# Substitutions in an antibody Fv against mitochondrial distribution and morphology protein 35

The target is mitochondrial distribution and morphology protein 35 from Ascomycota.

Target sequence (residues cited without a prefix): MSASLAPECNEVKERYDTCFLKWYSEKYLRGVGADNNECADLFKSYQKCLTVAIKERGIDKLDGT

Starting Fv (heavy chain H: and light chain L:, each numbered sequentially): VH: QVQLVQSGAEVKKPGSSVKVSCKASGGRVRLLVISWVRQAPGQGLEWMGWIVPVSGTANYAQKFQGRVIITADESSNTAYMELNSLKSEDTAVYYCAKKEFIFSPKLGHYVPIGFDIWGQGTMVTVSS VL: DIVLTQTPLSLPVSLGDQASISCRSSQSLVDSNGKSNLHWYLQKPGQSPKLLIYKGSNRFSGVPDRFSGSGSGTDFTLKISRVEAEDLGVYFCSQDKIRSPITFGAGTKLELK

The predicted pose of the binder on its target:
């Protein structure tokens, strides 16, 4: 897991990573959780933050478009 | 980039204990999954256990249950492995290693992909 | 525990040769996602292991494309299309299937003839 292109998204990423790691240790490693639905909203918030930050920087134009 | 730097080599007598440190840099230990893996001279790799510092959860291989304690200290950014009641068979290089994760679009969350960063190893010699 | 059997245990080569290393698991390594929890590492002399291939066939970041992994379930293969001097060392497969302790194969030593 690496730092994002957008430092302003680091806090929401840390919230997601914390949620994921608690689920990983308490459920996944114990074999009681096949899917991680409990952190899905935090991940969507992180994705939304990245989408806004990339658009504001114009990084999508760096793909030759 | 995360790096893991381990404490120096140790020579121990049977029946004693050893505590090996694993200091993280380039990232916070609280957001890592750290395993301890050992390698006896001329032999393969043996997993000992994991810690997830943010939850305080540690898990140990059955062979080591009751003899190994894995901890992490957020203030020093360091993970530790303590092995008690040492025997000559415990002579090995001890590694700490960080589990890596990648995002799975199909699942909508991270999945583990093995150990991407390893410490340099700590030789522990147990002899009379 | 899940046993990983590597063959061969020693693989002498000349530089430029193709190399092929097998890893066989005593149990299926397929997860609920249909992917296999099998990874490949290289340990060069005097060094820590380095991740090469994850989930059977995916090259880790910075790994040259001469390394490829294949297989699923219980049978896995690591191939090196043209061996270079920096590829010499011991190759391990490893599994991290859920609810099982992590295990490693005994290793395959890639060495010059």
């Amino acid at each position: 897991m690496s730092a994002s292109l957008a430092p302003e998204c680091n806090e929401v990423k840390e919230r997601y990573d914390t949620c994921f790691l608690k689920w990983y240790s308490e459920k996944y490693l114990r074999g009681v959780g096949a899917d991680n639905n409990e952190c899905a909203d935090l991940f969507k918030s992180y994705q939304k933050c990245l989408t806004v930050a990339i658009k504001e920087r114009g990084i999508d134009k760096l793909d030759g478009t | 980039q995360v790096q893991l730097v381990q404490s120096g080599a140790e020579v121990k007598k049977p029946g004693s204990s050893v505590k090996v440190s694993c200091k993280a840099s380039g990232g916070r230990v609280r957001l890592l999954v750290i395993s301890w893996v050992r390698q006896a001279p001329g032999q393969g790799l043996e997993w000992m256990g994991w810690i997830v510092p943010v939850s305080g959860t540690a898990n140990y291989a059955q062979k080591f249950q009751g003899r190994v304690i894995i901890t992490a200290d957020e203030s020093s950014n360091t993970a530790y492995m303590e092995l008690n009641s040492l025997k000559s068979e415990d002579t090995a290089v001890y590694y700490c290693a960080k589990k890596e994760f990648i995002f799975s679009p199909k699942l909508g969350h991270y999945v583990p992909i093995g150990f991407d960063i390893w410490g340099q190893g700590t030789m522990v010699t147990v002899s009379s | 525990d899940i046993v990983l059997t590597q063959t061969p245990l020693s693989l002498p080569v000349s530089l430029g040769d193709q190399a092929s290393i097998s890893c066989r698991s005593s149990q299926s390594l397929v997860d609920s996602n249909g992917k296999s929890n099998l990874h490949w590492y290289l340990q060069k002399p005097g060094q820590s292991p380095k991740l090469l291939i994850y989930k059977g066939s995916n090259r880790f970041s910075g790994v040259p494309d001469r390394f490829s992994g294949s297989g699923s379930g219980t049978d896995f293969t690591l191939k090196i299309s043209r061996v270079e001097a920096e590829d010499l060392g011991v190759y391990f497969c490893s599994q991290d299937k859920i609810r099982s302790p992590i295990t490693f194969g005994a290793g395959t030593k890639l060495e010059l003839k």

All structures and outcomes here are computed predictions, and real binding may differ.

## H:R30->L and H:L31->R

This CDR-H1 pair probably leaves the binder holding the target less tightly. H:R31 forms a salt bridge with target E14 but gives up the leucine's contact with L21, and H:L30 loses the arginine's faint touch on T18 and L21. The new charge pair apparently does not repay the losses, and the starting design remains the current lead.

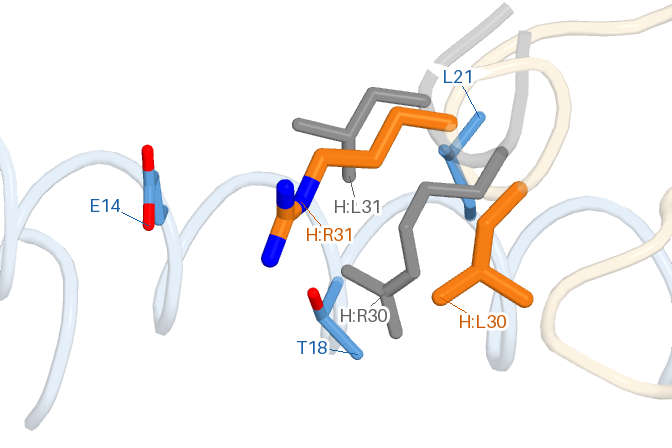
H:R30->L and H:L31->R near target E14, T18 and L21, with old side chains gray, new ones orange and target residues blue. These views use one predicted model apiece and draw its polar contacts as dashes; only those that persist from model to model count as bonds in the text.

## H:R30->Y and H:H109->F

With these substitutions, predicted binding goes down. H:Y30 finds no lasting contact. In CDR-H3, H:F109 still lies against N36 but no longer against W23, as the histidine did. Either change could be responsible, and neither is kept.

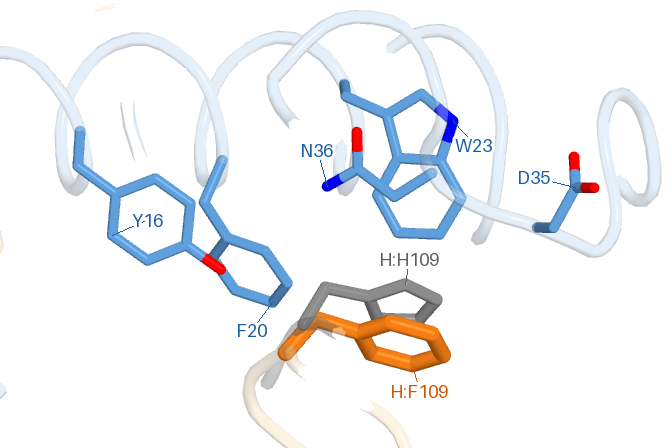
H:H109->F with target W23, D35 and N36.

## H:Y110->E

One would expect this variant to bind about as tightly as the current lead. The CDR-H3 tyrosine rests against M1, Y16, D17 and F20 and hydrogen-bonds to D17. Glutamate retains M1, Y16 and F20 but trades that bond for a like charge beside D17. The contacts do not explain why this costs so little, and the tyrosine stays.

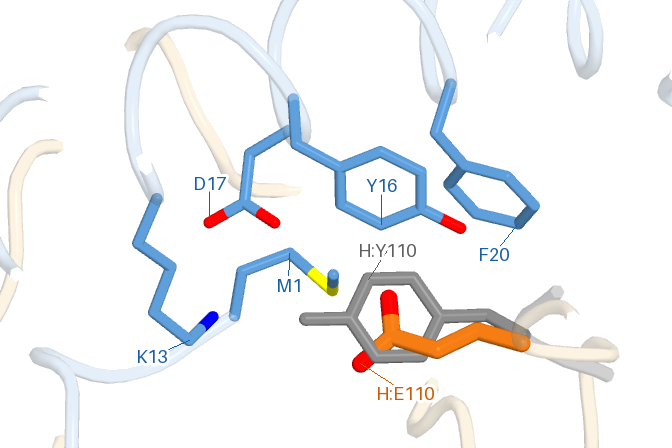
H:Y110->E with target M1, Y16, D17 and F20.

## H:R30->W, H:L31->K and H:V54->Y

These substitutions yield a binder predicted to grip less firmly than the current lead. H:W30 only grazes L21, and H:K31 gains a salt bridge with E14 while losing L21. In CDR-H2, H:Y54 contacts T18 and L21, where valine covered L21 and K22. Again a positive charge at H:31 accompanies a decline, though never as the sole change. The variant is dropped.

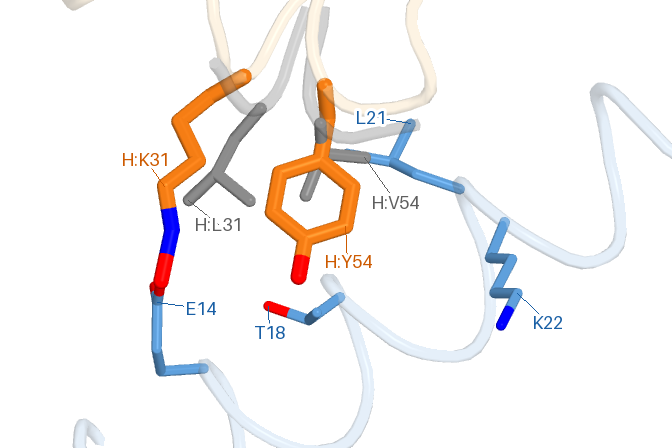
H:L31->K and H:V54->Y with target E14, T18, L21 and K22.

## H:F103->I

This CDR-H3 substitution probably tightens binding. Phenylalanine contacts F43, whereas isoleucine reaches both F43 and Y46, suggesting that a compact branched side chain fits better against these helical aromatic residues. Although H:L31 loses contact with L21, the variant becomes the current lead.

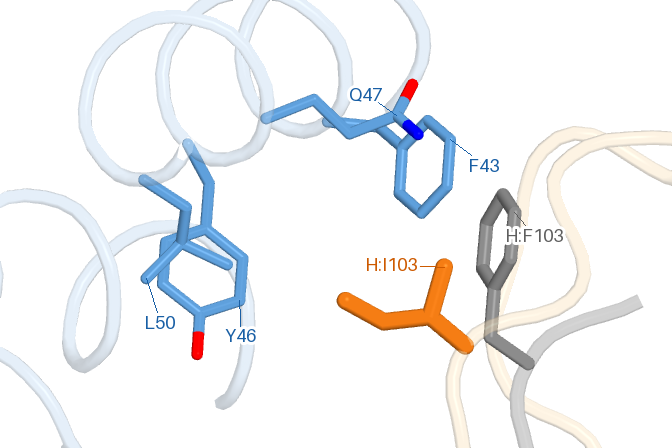
H:F103->I with target F43 and Y46.

## H:F101->E and H:H109->V

Here predicted binding falls sharply, and the binder can no longer be placed reliably on the target. In the current lead, H:F101 of CDR-H3 lies against M1, F20 and Y24, and H:H109 against F20, W23 and N36. A carboxylate on that hydrophobic surface is a plausible cause, but the valine may contribute. Both are discarded.

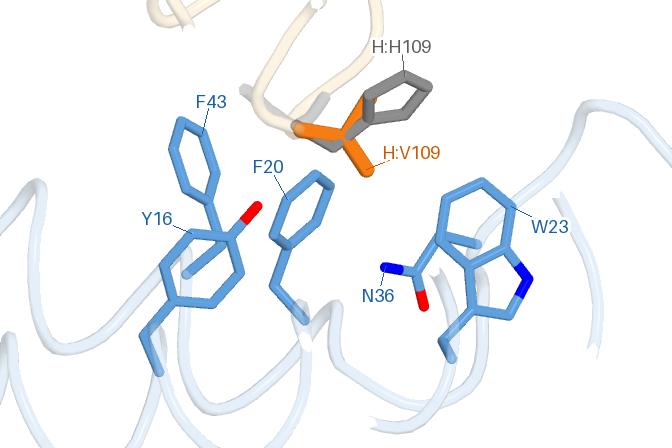
H:H109->V with target F20, W23 and N36.

## H:K99->L and H:P105->V

One would expect this CDR-H3 variant to bind more tightly than the current lead. Before and after, H:99 only brushes M1 and H:105 only brushes Q47. Elsewhere H:L31 gains T18 and H:S55 loses K22. These contacts do not explain the gain, which might instead reflect the loop's conformational preferences. Both substitutions are carried forward.

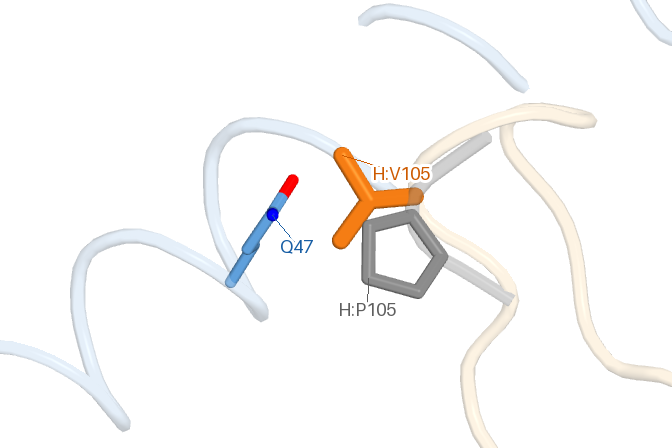
H:P105->V with target Q47.

## H:F101->D and H:Y110->T

This pair yields a binder predicted to grip far less firmly. H:D101 keeps M1, loses F20 and Y24, and brings a negative charge near D17. H:T110 contacts and hydrogen-bonds to Y16 but gives up the tyrosine's reach to M1, D17, F20 and Y46. Neither ring now covers F20, a likely reason for the drop. The current lead is unchanged.

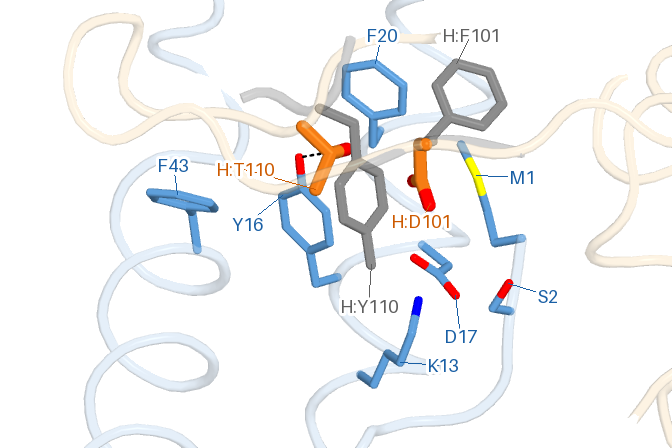
H:F101->D and H:Y110->T with target M1, Y16, D17 and F20.

## H:V105->L, H:H109->Q and L:N33->H

Together these probably leave the binder holding the target more tightly. The longer H:L105 settles against Q47. H:Q109 gives up the histidine's contacts with F20 and W23 but hydrogen-bonds to the backbone of A34 and N36. In CDR-L1, where asparagine made no lasting contact, L:H33 meets A34 and hydrogen-bonds to D35.

Polar partners plausibly suit this target loop, with its available backbone groups, although no single substitution can be credited. All three enter the current lead.

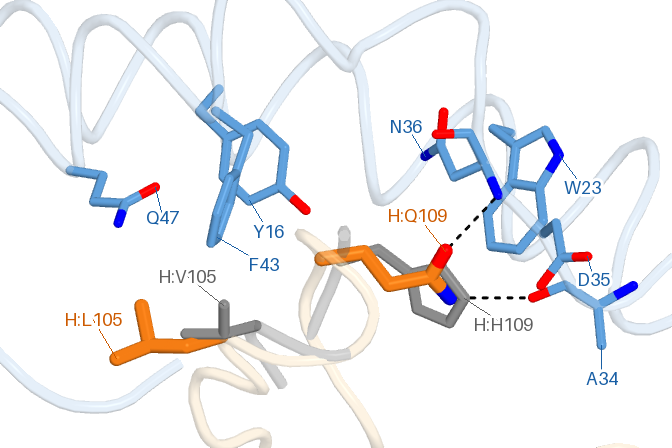
H:V105->L and H:H109->Q with target A34, D35, N36 and Q47.

## H:F101->Y

With this substitution, predicted binding goes down. Phenylalanine spans M1, F20, L21 and Y24, but tyrosine retains only F20, and neighboring H:E100 loses its hydrogen bond to the S2 backbone. As only a hydroxyl is added, the site seems to tolerate polar groups poorly, consistent with the acidic variants. H:F101 stays.

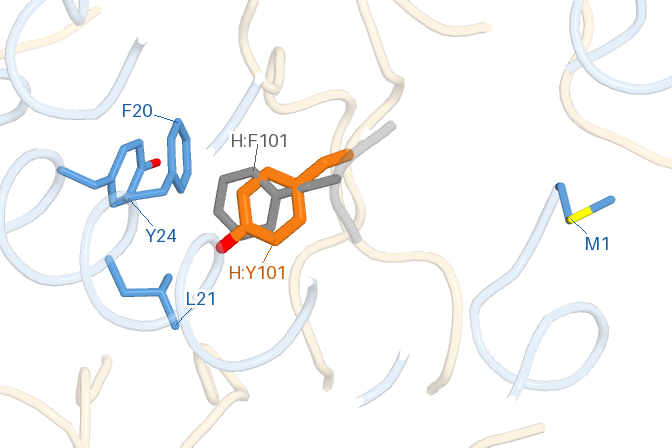
H:F101->Y with target M1, F20, L21 and Y24.

## L:R99->I

One would expect this CDR-L3 variant to bind about as tightly as the current lead. Arginine lies along target R30 and G31, while isoleucine contacts Y28 and L29. Meanwhile L:I98 loses Y28 and H:E100 loses S2, so gains and losses may cancel. The arginine is retained.

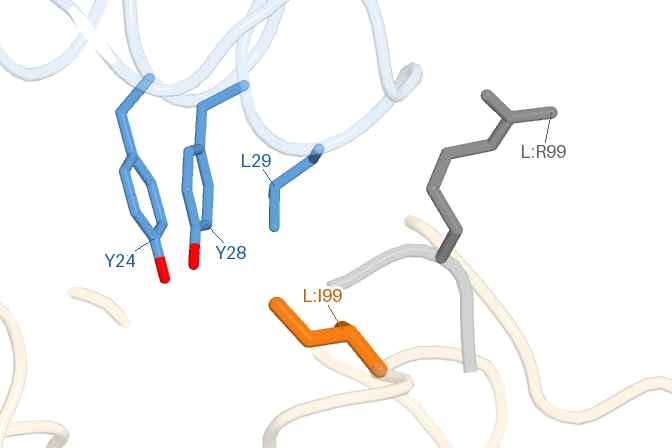
L:R99->I with target Y28 and L29, the old binder superposed on the new pose.

## H:E100->N and H:Q109->T

These CDR-H3 substitutions yield a binder predicted to grip less firmly. H:N100 only skims S2, losing the glutamate's contact with M1 and its bond to the S2 backbone. H:T109 hydrogen-bonds to Y16 instead of A34 and N36, and L:H33 also lets go of that loop. The shorter side chains may fail to reach the former partners, and neither is adopted.

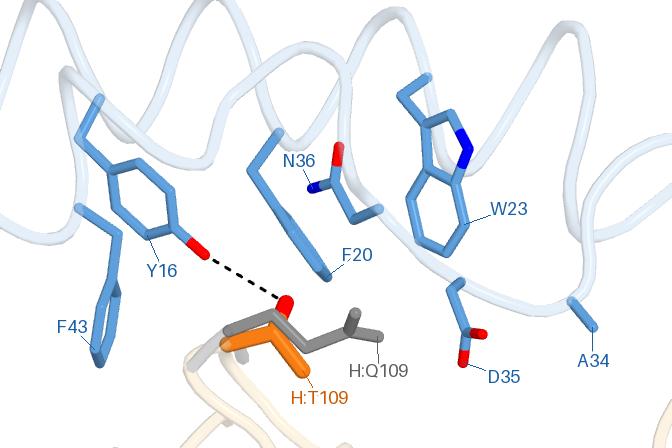
H:Q109->T with target Y16, A34 and N36.

## H:L32->V

This CDR-H1 substitution probably leaves binding about as tight as before. Leucine has no persistent target contact and valine only grazes L21, so the position appears peripheral. The current lead stands.

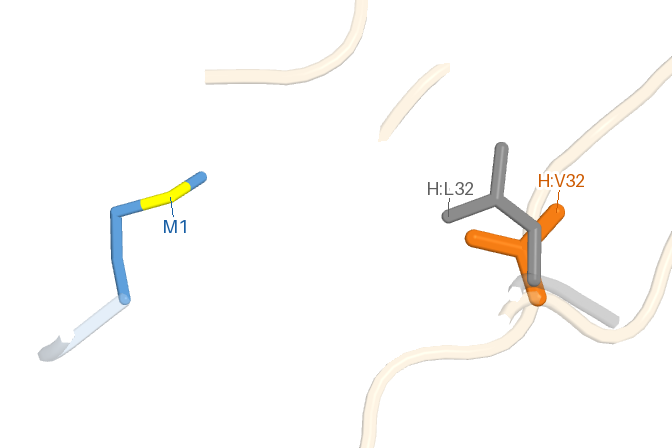
H:L32->V with target M1.

## H:L32->I, H:Y110->W and L:S32->D

With this combination, predicted binding drops steeply. H:I32 stays clear of the target. H:W110 keeps M1, Y16, F20 and the hydrogen bonds to Y16 and D17, but no longer lies against D17 or Y46. In CDR-L1, L:D32 presses against A34, which serine only brushed, and H:Q109 loses its bond to that residue. The bulkier ring or the new acid may disturb the fit, but the contacts do not explain so large a loss. None is kept.

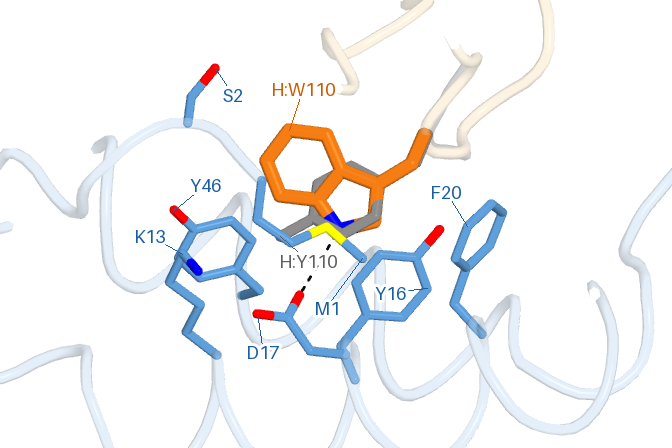
H:Y110->W with target Y16, D17, F20 and Y46.

## H:L99->V

One would expect this variant to bind much as the current lead does. The smaller valine only grazes M1 and Y24, where leucine rests against Y24. H:V33 now contacts Y24, which may compensate. The leucine stays.

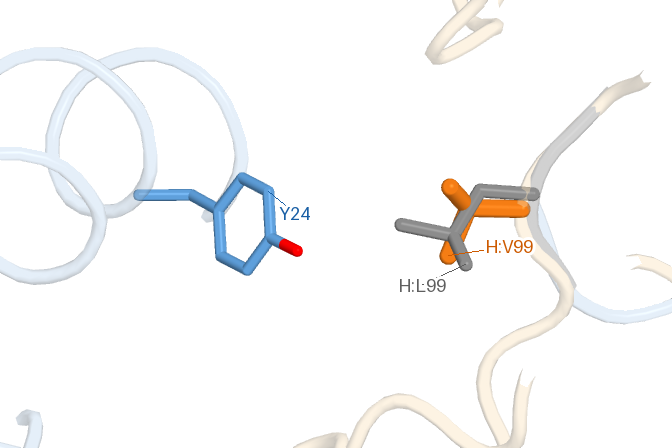
H:L99->V with target Y24.

## H:P53->G, H:Q109->H and L:R99->L

These substitutions yield a binder predicted to grip less firmly. Neither residue at H:53 in CDR-H2 has a lasting target contact, though glycine may loosen the loop. H:H109 bonds to D35 and the N36 backbone but loses A34, as does L:H33. L:L99 leaves target R30 and G31 and only brushes Y28. The cause cannot be assigned, and the variant is set aside.

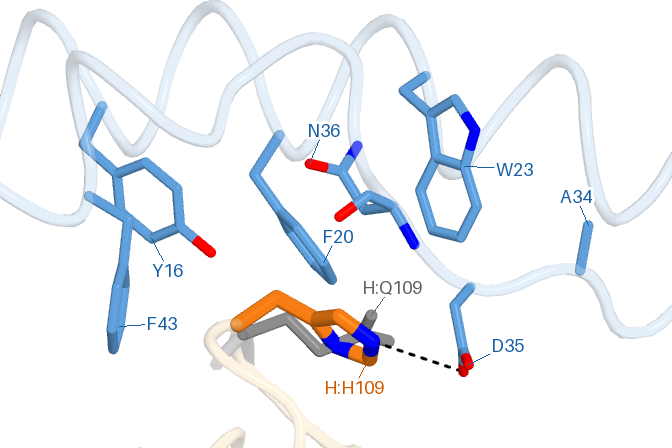
H:Q109->H with target A34, D35 and N36.

## The resulting design

The best design carries H:K99->L, H:F103->I, H:P105->L, H:H109->Q and L:N33->H. It is predicted to bind far better than the starting Fv, with a confidently modelled interface.

Final sequence: VH: QVQLVQSGAEVKKPGSSVKVSCKASGGRVRLLVISWVRQAPGQGLEWMGWIVPVSGTANYAQKFQGRVIITADESSNTAYMELNSLKSEDTAVYYCAKLEFIISLKLGQYVPIGFDIWGQGTMVTVSS VL: DIVLTQTPLSLPVSLGDQASISCRSSQSLVDSHGKSNLHWYLQKPGQSPKLLIYKGSNRFSGVPDRFSGSGSGTDFTLKISRVEAEDLGVYFCSQDKIRSPITFGAGTKLELK

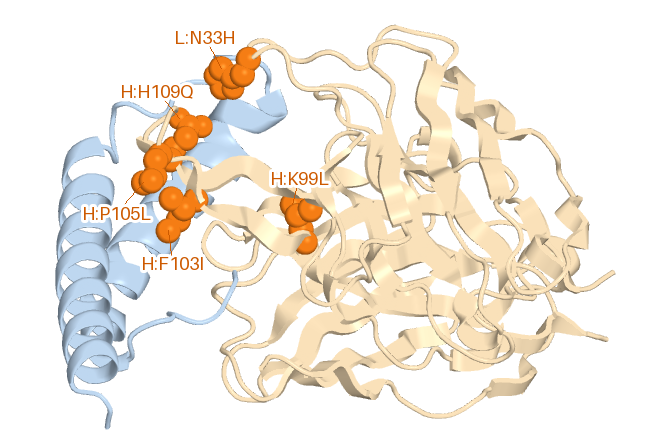
The final complex, with the target pale blue, the binder pale orange and side chains that differ from the start as orange spheres.

## What the predictions favor

The predictions favor a largely hydrophobic CDR-H3 against the target's helices. Phenylalanine at H:101 covers M1, F20, L21 and Y24, and isoleucine at H:103 suits F43 and Y46; both preferences are supported by single substitutions. Leucines at H:99 and H:105 meet Y24 and Q47, with valine serving about equally at H:99. Tyrosine at H:110 spans Y16, D17, F20 and Y46, although glutamate is tolerated in the starting design.

Polar side chains appear to suit the target's loops: glutamine at H:109 for the A34 and N36 backbone, histidine at L:33 for D35, and glutamate at H:100 for the S2 backbone. This evidence comes only from combined substitutions. Around them, H:W50, H:V52, H:V54 and L:I98 cover the helical stretch from L21 to L29, H:S55 hydrogen-bonds to S25, and H:R28 forms a salt bridge with E14. H:32 and L:99 each accept an aliphatic replacement with little predicted effect.

The predictions argue most clearly against polar or acidic groups at H:101. They also disfavor, in the combinations tried, replacing H:R30 with a hydrophobic residue, trading H:L31 for a salt bridge with E14, placing threonine or tryptophan at H:110, and replacing H:Q109.